# Mutating an antibody Fv against ycf53

A lysine sits among the aromatic residues of a loop in ycf53, an uncharacterized protein from Cyanidium caldarium. This loop and its neighbours form the site of the antibody Fv examined here. Every structure and every effect on binding described below is computed, not measured.

Target sequence: MNRIRFISLILNLDSCDSNIQEYSRLAYVHDLNKLMDENFVSLLLIILKLAKNSKRLQPTYHNVYLFNLLKSYALSEIDGYVLGHFSRGFVNTLMHYKNAQYETLESLLSANNFFEANKFTQQILLELAGEQSKQRNWMYFTDVHSINHQSVSDLNHLWELYSQGNFGFSIQKRIWISVNKNWKKFWKKIGWINSNSKWLKYPGEFMWAVNAPPGHLPLFNQLRGVYVLEFIFDYYL

Starting Fv: VH: QVQLVQSGAEVKKPGASVKVSCETSGYTFTSYGISWVRQAPGHGLEWMGWISAYNGDTNYAQKLQGRVTMTTDTSTSTAYMELRSLRSDDTAVYYCARDEWFGEYYFDYWGQGTLVTVSS VL: DIQMTQSPSSVSASVGDRVTITCRASQGISSWLAWFQHKPGKAPKLLIYAASSLQSGVPSRFSGSGSGTDFTLTISSLQPEDFATYYCQQANSYPLTFGQGTRLEIK

Backbone model:
């Protein structure tokens, strides 16, 4: 990987390979660290600002990861100024999400705080499902019909982007379909039940990192049935 | 008013089985799990396992694996715990308690307890 | 299995005293610890969950603290009705395990 390739990826100019195999995403991460120095980081941040201002930039899990990496190297006044143009969060800024809670969710995801991001995701879903779900602190199965379609799509998009395509309801749906919608095979494949088909103990036995099984996060409480999750998969994604 | 009401005391001989019931009310039964906890005379609390009231999934303490069966009946909102091949050290008060897989609540409501005495 | 060790095994105290009971986990359990009060002939009662969160209906004289492996239950001003055995319980991983109990006796 060379520096021209990095500029192309951050600007989403290499679109024909943007959905190249999930497995190549991990190799991408390792190559980035070999090319970084302070001058290249500053150049990339300036390029990002210019691309944002031209409205050409669309978020991908590649450029989301790259932007987070660049933030860790930003050491100059110019870098601080450029980063300030993304103060609402990289994805929120580019996509103009209307729900202010998605700024908080993005902040948690960008910090790799998957535990708190998962808790906050459950709170968002309860509020979207209506006042009775919020007051009960859980969603009755008919409440899911009140959730706005775009809100679920935006929520899922943040999870996909900040997990390098490893997490999100859409990833879970794909896995669920791949096992012919068999719930027990699905739960085992996403790592919610162990090799003995026993539920993991929340929260300590779950994995709160991007190296968890594909589809591991966000969690959804299965003690209250599969209807809500099945409805999300069938009708909102 | 969440309430868990257990079946009455039982006296059993070694080698027999016992089935304790836990009838629930005041909440949506299928939205929570039920854990079973016991206390032998002069001893502390011991978790035995739990069951999901939604789909019947279980997780048993390894010590009891093979001797315990937990079940539910959603039509009566009742959980059951059956302990087989009883021994004298199974003499205890048996409790059911409401449990939540994702919740931060740790056995928030309990049954009144059922004394099971195993003696020859 | 995560072993939970309580200290002391028993304590005698007078009404109005501040009482502290400790609980140690054999490995890190973050904040996933509960405290229960158990009186003879009654069901156990949840006092504290998530190490420090007070259960609804529990008097404010009860408080919990700690994280990782070391946890504390505190009764700020002991009342006659607080005579009981107290148990900590880890909720980090299966199997769920309890401490051996601390018996609180009123002088």
């Amino acid at each position: 990987m060379n520096r021209i390739r990095f500029i192309s990826l951050i600007l989403n100019l290499d679109s024909c390979d943007s959905n190249i195999q999930e497995y190549s995403r991990l190799a991408y991460v390792h190559d980035l660290n070999k090319l970084m120095d302070e001058n290249f980081v500053s150049l990339l941040l300036i390029i990002l600002k210019l691309a944002k201002n031209s409205k050409r930039l669309q978020p991908t899990y590649h450029n989301v990861y790259l932007f987070n990496l660049l933030k860790s190297y930003a050491l100059s006044e110019i870098d601080g100024y450029v980063l300030g143009h993304f103060s609402r969060g990289f994805v929120n800024t580019l996509m103009h999400y209307k729900n202010a809670q998605y700024e908080t969710l993005e902040s948690l995801l960008s910090a790799n705080n998957f535990f708190e991001a998962n808790k906050f995701t459950q709170q968002i879903l309860l509020e979207l499902a209506g006042e009775q779900s919020k007051q009960r602190n859980w969603m009755y199965f008919t409440d899911v019909h009140s959730i706005n379609h775009q809100s679920v799509s935006d929520l899922n998009h943040l999870w996909e982007l900040y997990s390098q395509g490893n997490f999100g309801f859409s990833i879970q749906k794909r896995i669920w379909i791949s096992v012919n919608k068999n719930w027990k095979k699905f739960w085992k494949k996403i790592g919610w039940i162990n090799s003995n088909s026993k539920w993991l103990k929340y929260p300590g036995e779950f994995m709160w990192a991007v190296n968890a099984p594909p589809g591991h996060l966000p969690l959804f409480n299965q003690l209250r049935g599969v209807y809500v999750l099945e409805f999300i998969f069938d009708y909102y994604l | 008013q969440v309430q868990l009401v257990q079946s009455g005391a039982e006296v059993k001989k070694p080698g027999a089985s016992v089935k304790v019931s836990c009838e629930t009310s005041g909440y949506t039964f299928t939205s929570y799990g039920i854990s079973w906890v016991r206390q032998a005379p002069g001893h502390g609390l011991e978790w035995m396992g739990w069951i999901s009231a939604y789909n019947g999934d279980t997780n048993y303490a390894q010590k009891l694996q093979g001797r315990v069966t937990m079940t539910t009946d959603t039509s009566t909102s009742t959980a059951y715990m059956e302990l087989r091949s009883l021994r004298s050290d199974d003499t205890a008060v048996y409790y059911c308690a409401r449990d939540e897989w994702f919740g931060e609540y740790y056995f928030d409501y309990w049954g009144q307890g059922t004394l099971v005495t195993v003696s020859s | 299995d995560i072993q939970m060790t309580q200290s002391p095994s028993s304590v005698s105290a007078s009404v109005g005293d501040r009482v502290t009971i400790t609980c140690r986990a054999s490995q890190g359990i973050s904040s996933w610890l509960a405290w229960f009060q158990h009186k003879p002939g009654k069901a156990p009662k949840l006092l504290i969950y998530a190490a420090s969160s007070l259960q609804s209906g529990v008097p404010s004289r009860f408080s919990g603290s700690g994280s990782g492996t070391d946890f504390t239950l505190t009764i700020s001003s002991l009342q006659p009705e607080d005579f009981a055995t107290y148990y900590c319980q880890q909720a980090n991983s299966y199997p769920l395990t309890f401490g051996q109990g601390t018996r609180l006796e009123i002088k």

Numbering runs sequentially along each chain, not by an antibody scheme. The lysine, target Lys201, meets light-chain Ala91, Tyr94 and Leu96. Heavy-chain Trp101 and Phe102 lie against a largely hydrophobic target surface that includes Trp199, Tyr202, Phe206 and Leu223. Heavy-chain Glu100 and Glu104 form salt bridges with target Arg224 and Lys119, respectively. Each mutant is compared with the current lead, initially this Fv.

Mutant 1. With heavy-chain Glu104Asp in place, predicted binding falls sharply. Glutamate in this CDR-H3 position reaches target Lys119. Aspartate keeps the charge but is shorter, so it may miss the lysine, although the mutant cannot be placed reliably enough to tell. The mutation is dropped.

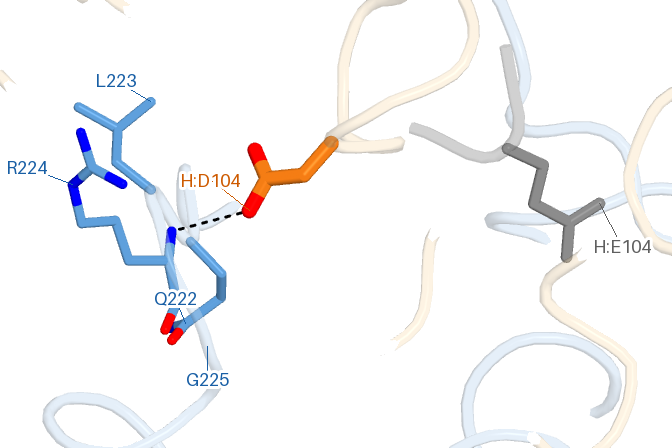
Heavy-chain Glu104Asp near target Gln222, Leu223, Arg224 and Gly225, with the old binder laid onto the new pose, the old side chain gray, the new orange and target residues blue. Throughout, dashed lines are the polar contacts of just the one model drawn; the description keeps to bonds found in a majority of the models.

Mutant 2. Our model estimates that heavy-chain Ser31Glu + Gly33Asp greatly diminishes binding. In CDR-H1, Ser31 rests against target Trp138 and Arg224, hydrogen-bonding to the latter through its backbone, while Gly33 has no stable contact. Larger, acidic residues may crowd this loop, but no trustworthy pose emerges. Neither is kept.

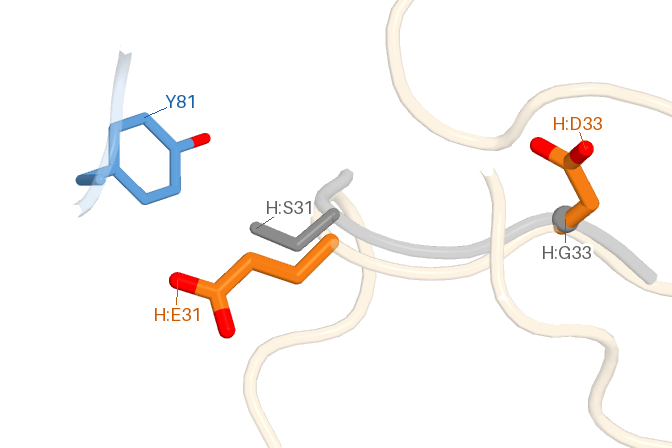
Heavy-chain Ser31Glu + Gly33Asp with target Tyr81, the old binder overlaid on the new pose.

Mutant 3. Heavy-chain Tyr106Asp, within CDR-H3, is predicted to favor binding strongly. The tyrosine has no lasting target contact, whereas aspartate forms a salt bridge with target Lys201. Giving a countercharge to a lysine already surrounded by the light chain plausibly explains the gain. This becomes the current lead.

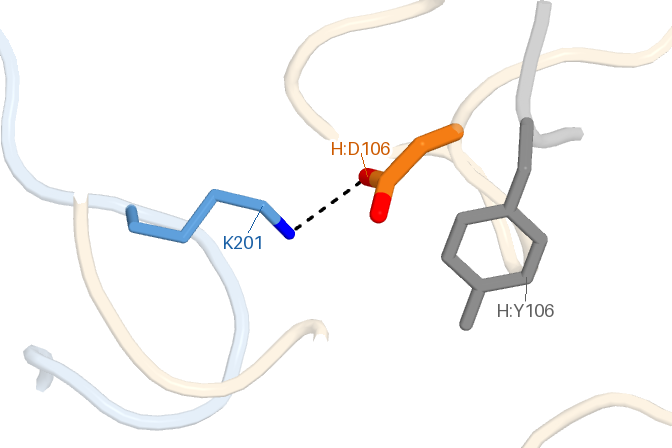
Heavy-chain Tyr106Asp with target Lys201.

Mutant 4. The light-chain Asn92Arg + Tyr94Asp variant is expected to bind far more weakly than the current lead. In CDR-L3, Asn92 touches target Gly204, while Tyr94 lies against Lys201 and makes a backbone hydrogen bond to Glu205. The mutant's pose is uncertain, but losing the ring and placing an acid near target Glu205 could both hurt. The pair is discarded.

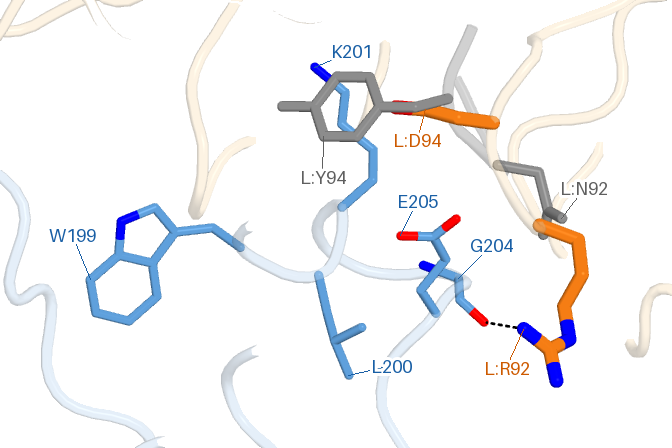
Light-chain Asn92Arg + Tyr94Asp with target Lys201, Gly204 and Glu205.

Mutant 5. The binder is altered by heavy-chain Glu104Ser + Tyr105Gly + Asp106Tyr. Its modelled grip is thereby greatly loosened, leaving no dependable pose. In the current lead's structure, only Asp106 among these residues holds a steady contact, its bridge to target Lys201. Removing it probably contributes, and glycine may make CDR-H3 floppier. The lead stands.

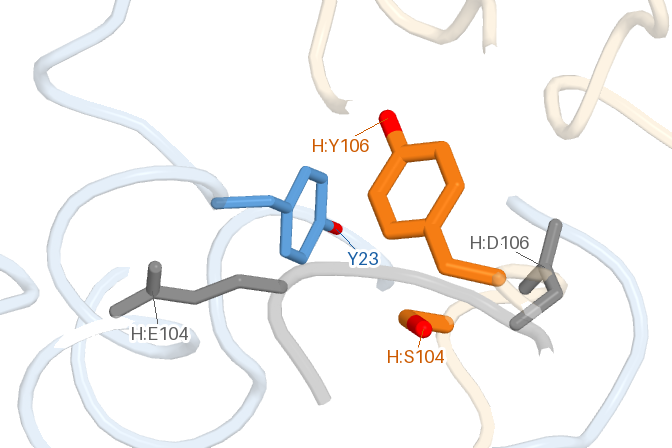
Heavy-chain Glu104Ser + Asp106Tyr with target Tyr23, the old binder overlaid on the new pose.

Mutant 6. Through heavy-chain Tyr105Asp + Asp106Ala + Tyr109Ile, predicted affinity falls. Alanine gives up the bridge to target Lys201, and the aspartate next door does not take it over. Positions 105 and 109 hold no stable contact before or after, which suggests that the acid's exact placement matters. The set is dropped.

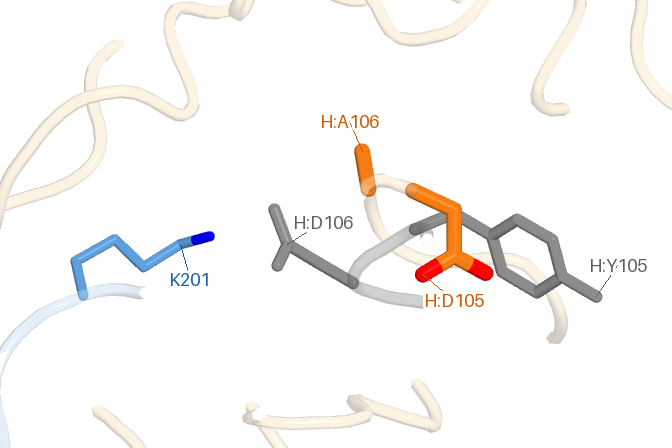
Heavy-chain Tyr105Asp + Asp106Ala with target Lys201.

Mutant 7. With heavy-chain Asn59Glu + Trp101Tyr in place, computed binding falls. Tyrosine preserves the hydrogen bond to the backbone of target Leu200 and the packing against Trp199, Phe206 and Leu223, but loses Asn221. Position 59 in CDR-H2 only grazes the target either way. The smaller ring may fill the site less well, though neither mutation is tested alone. Neither is retained.

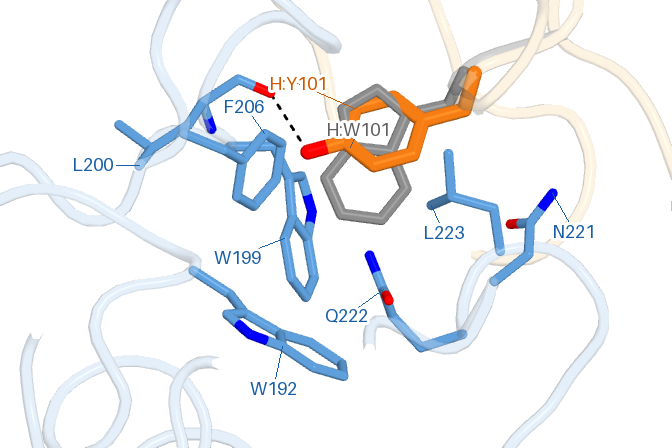
Heavy-chain Trp101Tyr among target Trp199, Leu200, Phe206, Asn221 and Leu223.

Mutant 8. Our model estimates that heavy-chain Asn55Phe + Tyr105Ser + light-chain Ser93Arg leaves binding about the same. Unlike the asparagine, Phe55 in CDR-H2 reaches target Trp187, Trp199, Gln222 and Val226, and heavy-chain Asp57 gains a bridge to target Lys184. Position 105 remains unengaged, and Arg93 leans on target Glu205 as serine does. The added contacts do not explain the flat result, and the lead stands.

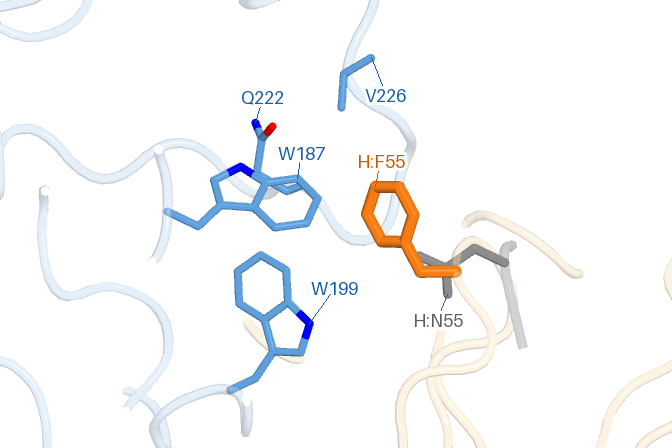
Heavy-chain Asn55Phe with target Trp187, Trp199, Gln222 and Val226.

Mutant 9. Heavy-chain Asn55Phe + Tyr105Ser, within the binding loops, is predicted to favor binding. Phe55 adds packing against target Trp187 and Leu223, while Ser105 makes no stable contact. Hydrophobic burial is a likely reason, though the two mutations are not separated. Comparison with mutant 8 suggests that light-chain Arg93 carries a cost in this background. The pair enters the current lead.

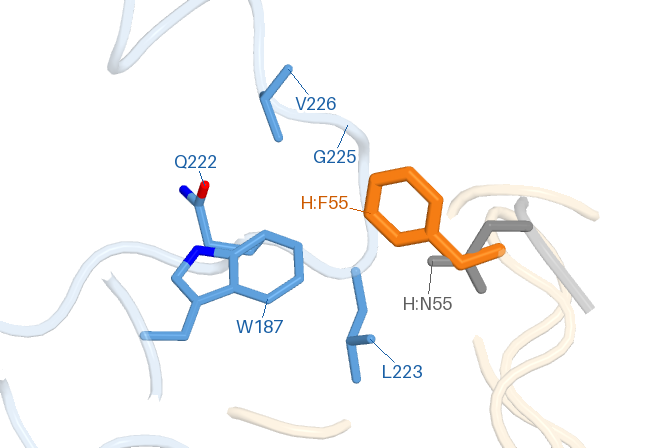
Heavy-chain Asn55Phe with target Trp187, Gln222, Leu223 and Val226.

Mutant 10. The heavy-chain Phe102Leu + light-chain Asn92His + Ser93Arg variant is expected to bind slightly more strongly. Leu102 keeps target Tyr202, Leu219 and Asn221, and trades Gln122 for Phe206 and Phe220, perhaps a better hydrophobic fit. His92 settles against target Gly204, and Arg93 stays beside Glu205. Heavy-chain Ser52 and Trp101 also pick up target Leu223 and Trp192, respectively. The credit cannot be divided, and all three mutations are carried forward.

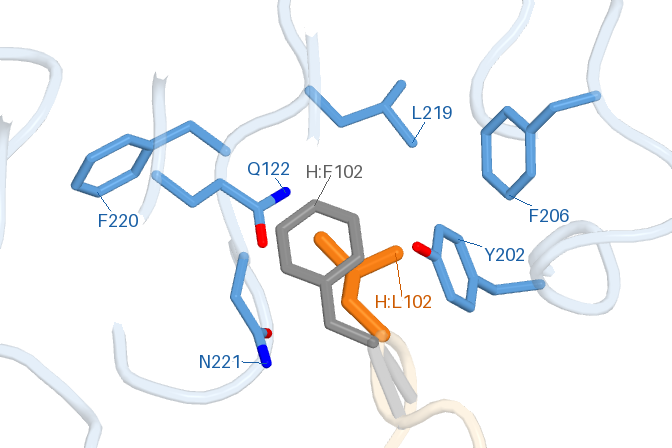
Heavy-chain Phe102Leu among target Gln122, Tyr202, Phe206, Leu219 and Phe220.

Mutant 11. The binder is altered by light-chain Ala50Ser + Ala91Tyr. Its modelled grip stays much as it was. Position 50 in CDR-L2 engages nothing steadily either way. Tyr91 exchanges a backbone hydrogen bond to target Lys201 for packing against Pro203. Elsewhere, heavy-chain Phe55 gains target Trp199 as heavy-chain Trp50 loses it. Gains and losses appear to cancel, and the lead is unchanged.

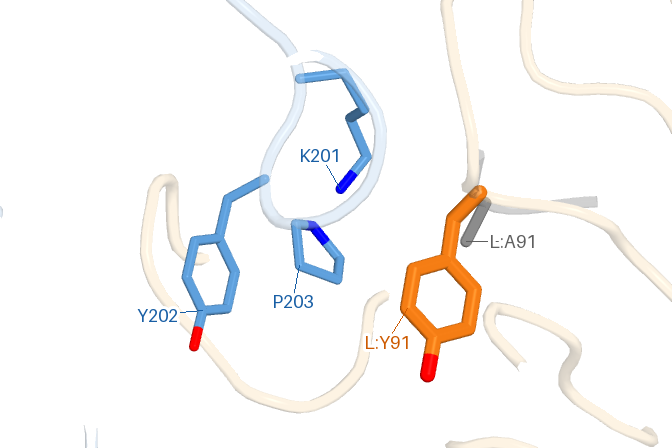
Light-chain Ala91Tyr with target Lys201, Tyr202 and Pro203.

Mutant 12. When the binder is modified through heavy-chain Gly103Ser + light-chain Ala91Tyr, predicted affinity holds roughly steady. Position 103 brushes target Tyr202 with either residue. Tyr91 again loses the hydrogen bond, this time lying against target Lys201 and Pro203. Heavy-chain Trp101 gains a backbone hydrogen bond to target Asn221 but leaves Trp192. This looks like another even exchange, and it is not adopted.

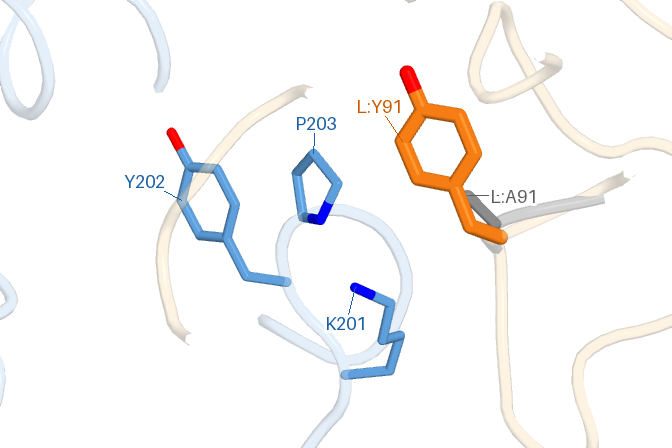
Light-chain Ala91Tyr beside target Lys201, Tyr202 and Pro203.

Mutant 13. With heavy-chain Tyr54Asp + Trp101Met + light-chain Arg93Asn in place, predicted binding falls steeply. In the current lead, Tyr54 covers target Leu223, Arg224 and Gly225, Trp101 nestles among the target's aromatic residues, and Arg93 touches Glu205. Removing both rings probably strips away central packing, though no reliable pose confirms it. The set is rejected.

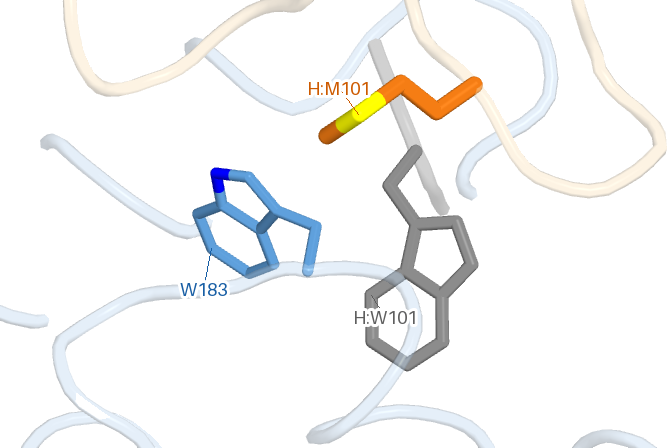
Heavy-chain Trp101Met with target Trp183, the old binder overlaid on the new pose.

Mutant 14. Our model estimates that heavy-chain Leu102Phe + light-chain Ala91His + His92Asn diminishes binding. Phe102 regains target Gln122 but loses Phe206 and Phe220, His91 loses the hydrogen bond to Lys201, and Asn92 only skims the target. Other contacts also go, including the bridge from heavy-chain Glu100 to target Arg224, so the whole interface may shift. The lead stays.

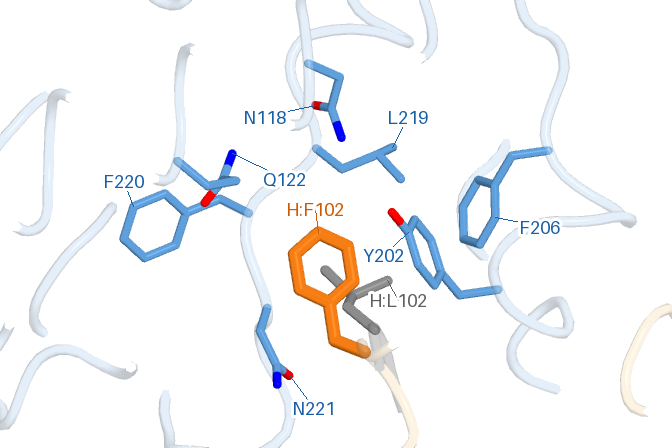
Heavy-chain Leu102Phe among target Gln122, Tyr202, Phe206, Leu219 and Phe220.

Mutant 15. Heavy-chain Gly103Ser + light-chain His92Asn, within the third CDRs, is predicted to favor binding slightly. Ser103 only brushes target Lys201 and Tyr202, and Asn92 touches Gly204 more lightly than histidine does, so direct contacts explain little. As in mutant 12, heavy-chain Trp101 gains a backbone hydrogen bond to target Asn221, hinting that serine adjusts the loop's shape. Both mutations join the current lead.

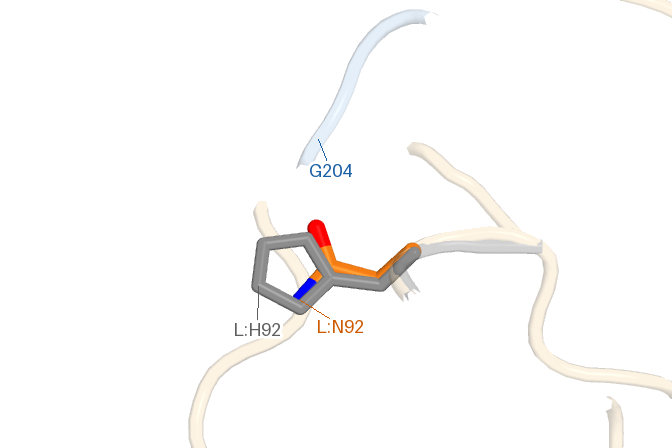
Light-chain His92Asn with target Gly204.

Mutant 16. The heavy-chain Ser105Asn + light-chain Ala50Lys + Ala91Tyr variant is expected to bind about on par with the current lead. Position 105 stays unengaged, and Tyr91 here keeps the hydrogen bond to target Lys201. Lys50 brings a like charge near target Lys119, and heavy-chain Leu102 loses target Phe220. New hydrogen bonds from light-chain Asn92 and Arg93 to target Gly204 may compensate. Nothing is carried forward.

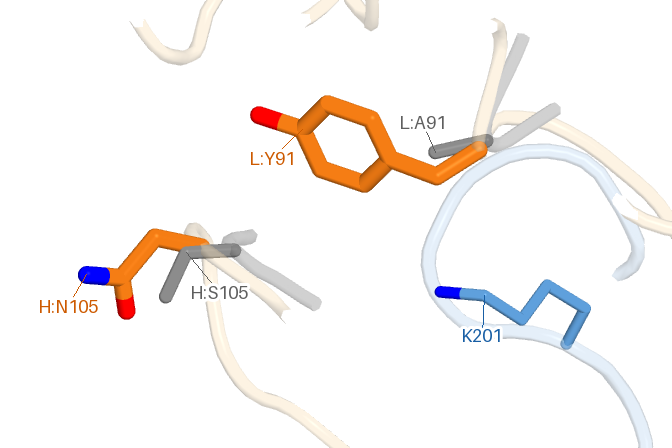
Light-chain Ala91Tyr + heavy-chain Ser105Asn with target Lys201.

Mutant 17. The binder is altered by heavy-chain Glu104Trp. Its computed grip is thereby loosened. Glutamate both lies against target Lys119 and pairs with its charge, whereas tryptophan offers only packing, against Lys119 and Gln123. The hydrogen bond from heavy-chain Trp101 to target Asn221 also disappears. Bulk seems a poor substitute for a well-placed charge, and the mutation is dropped.

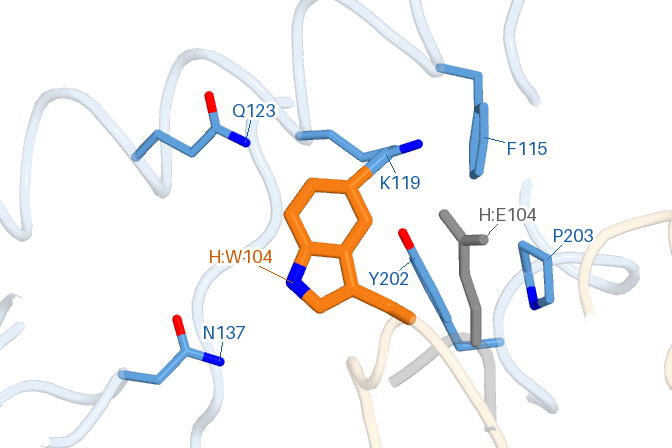
Heavy-chain Glu104Trp with target Phe115, Lys119, Gln123 and Tyr202.

The best design overall is mutant 15, which has a confidently modelled interface and is predicted to bind far better than the starting Fv. It carries heavy-chain Asn55Phe + Phe102Leu + Gly103Ser + Tyr105Ser + Tyr106Asp and light-chain Ser93Arg.

Final Fv: VH: QVQLVQSGAEVKKPGASVKVSCETSGYTFTSYGISWVRQAPGHGLEWMGWISAYFGDTNYAQKLQGRVTMTTDTSTSTAYMELRSLRSDDTAVYYCARDEWLSESDFDYWGQGTLVTVSS VL: DIQMTQSPSSVSASVGDRVTITCRASQGISSWLAWFQHKPGKAPKLLIYAASSLQSGVPSRFSGSGSGTDFTLTISSLQPEDFATYYCQQANRYPLTFGQGTRLEIK

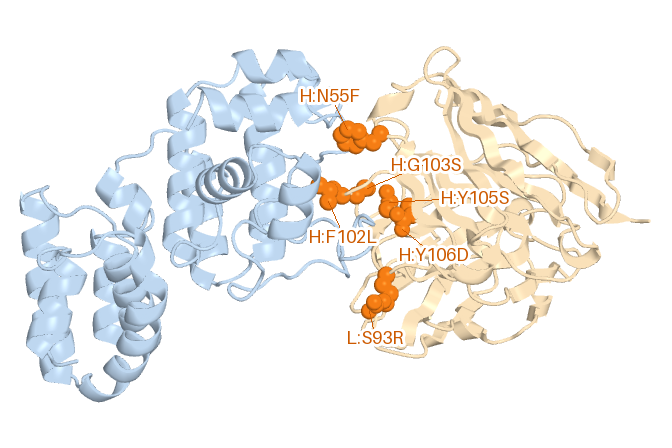
The final complex, with the target pale blue, the binder pale orange and side chains that differ from the start as orange spheres.

Against ycf53, the predictions favor a hydrophobic centre bordered by precisely placed acids. The clearest preference is heavy-chain aspartate at 106, facing target Lys201. Heavy-chain 104 does better with glutamate, which can reach target Lys119, than with aspartate or tryptophan. Evidence from combined mutations supports heavy-chain Trp101, Tyr54 and Phe55 around target Leu223, and more tentatively heavy-chain Leu102 and Ser103. It also supports keeping light-chain Tyr94 against target Lys201, while enlarging light-chain Ala91 brings no predicted gain in any combination tried.

The predictions disfavor combinations that move the acid from heavy-chain 106 to 105, put acids at heavy-chain 31 and 33, or replace the rings at heavy-chain 54 and 101 or light-chain 94.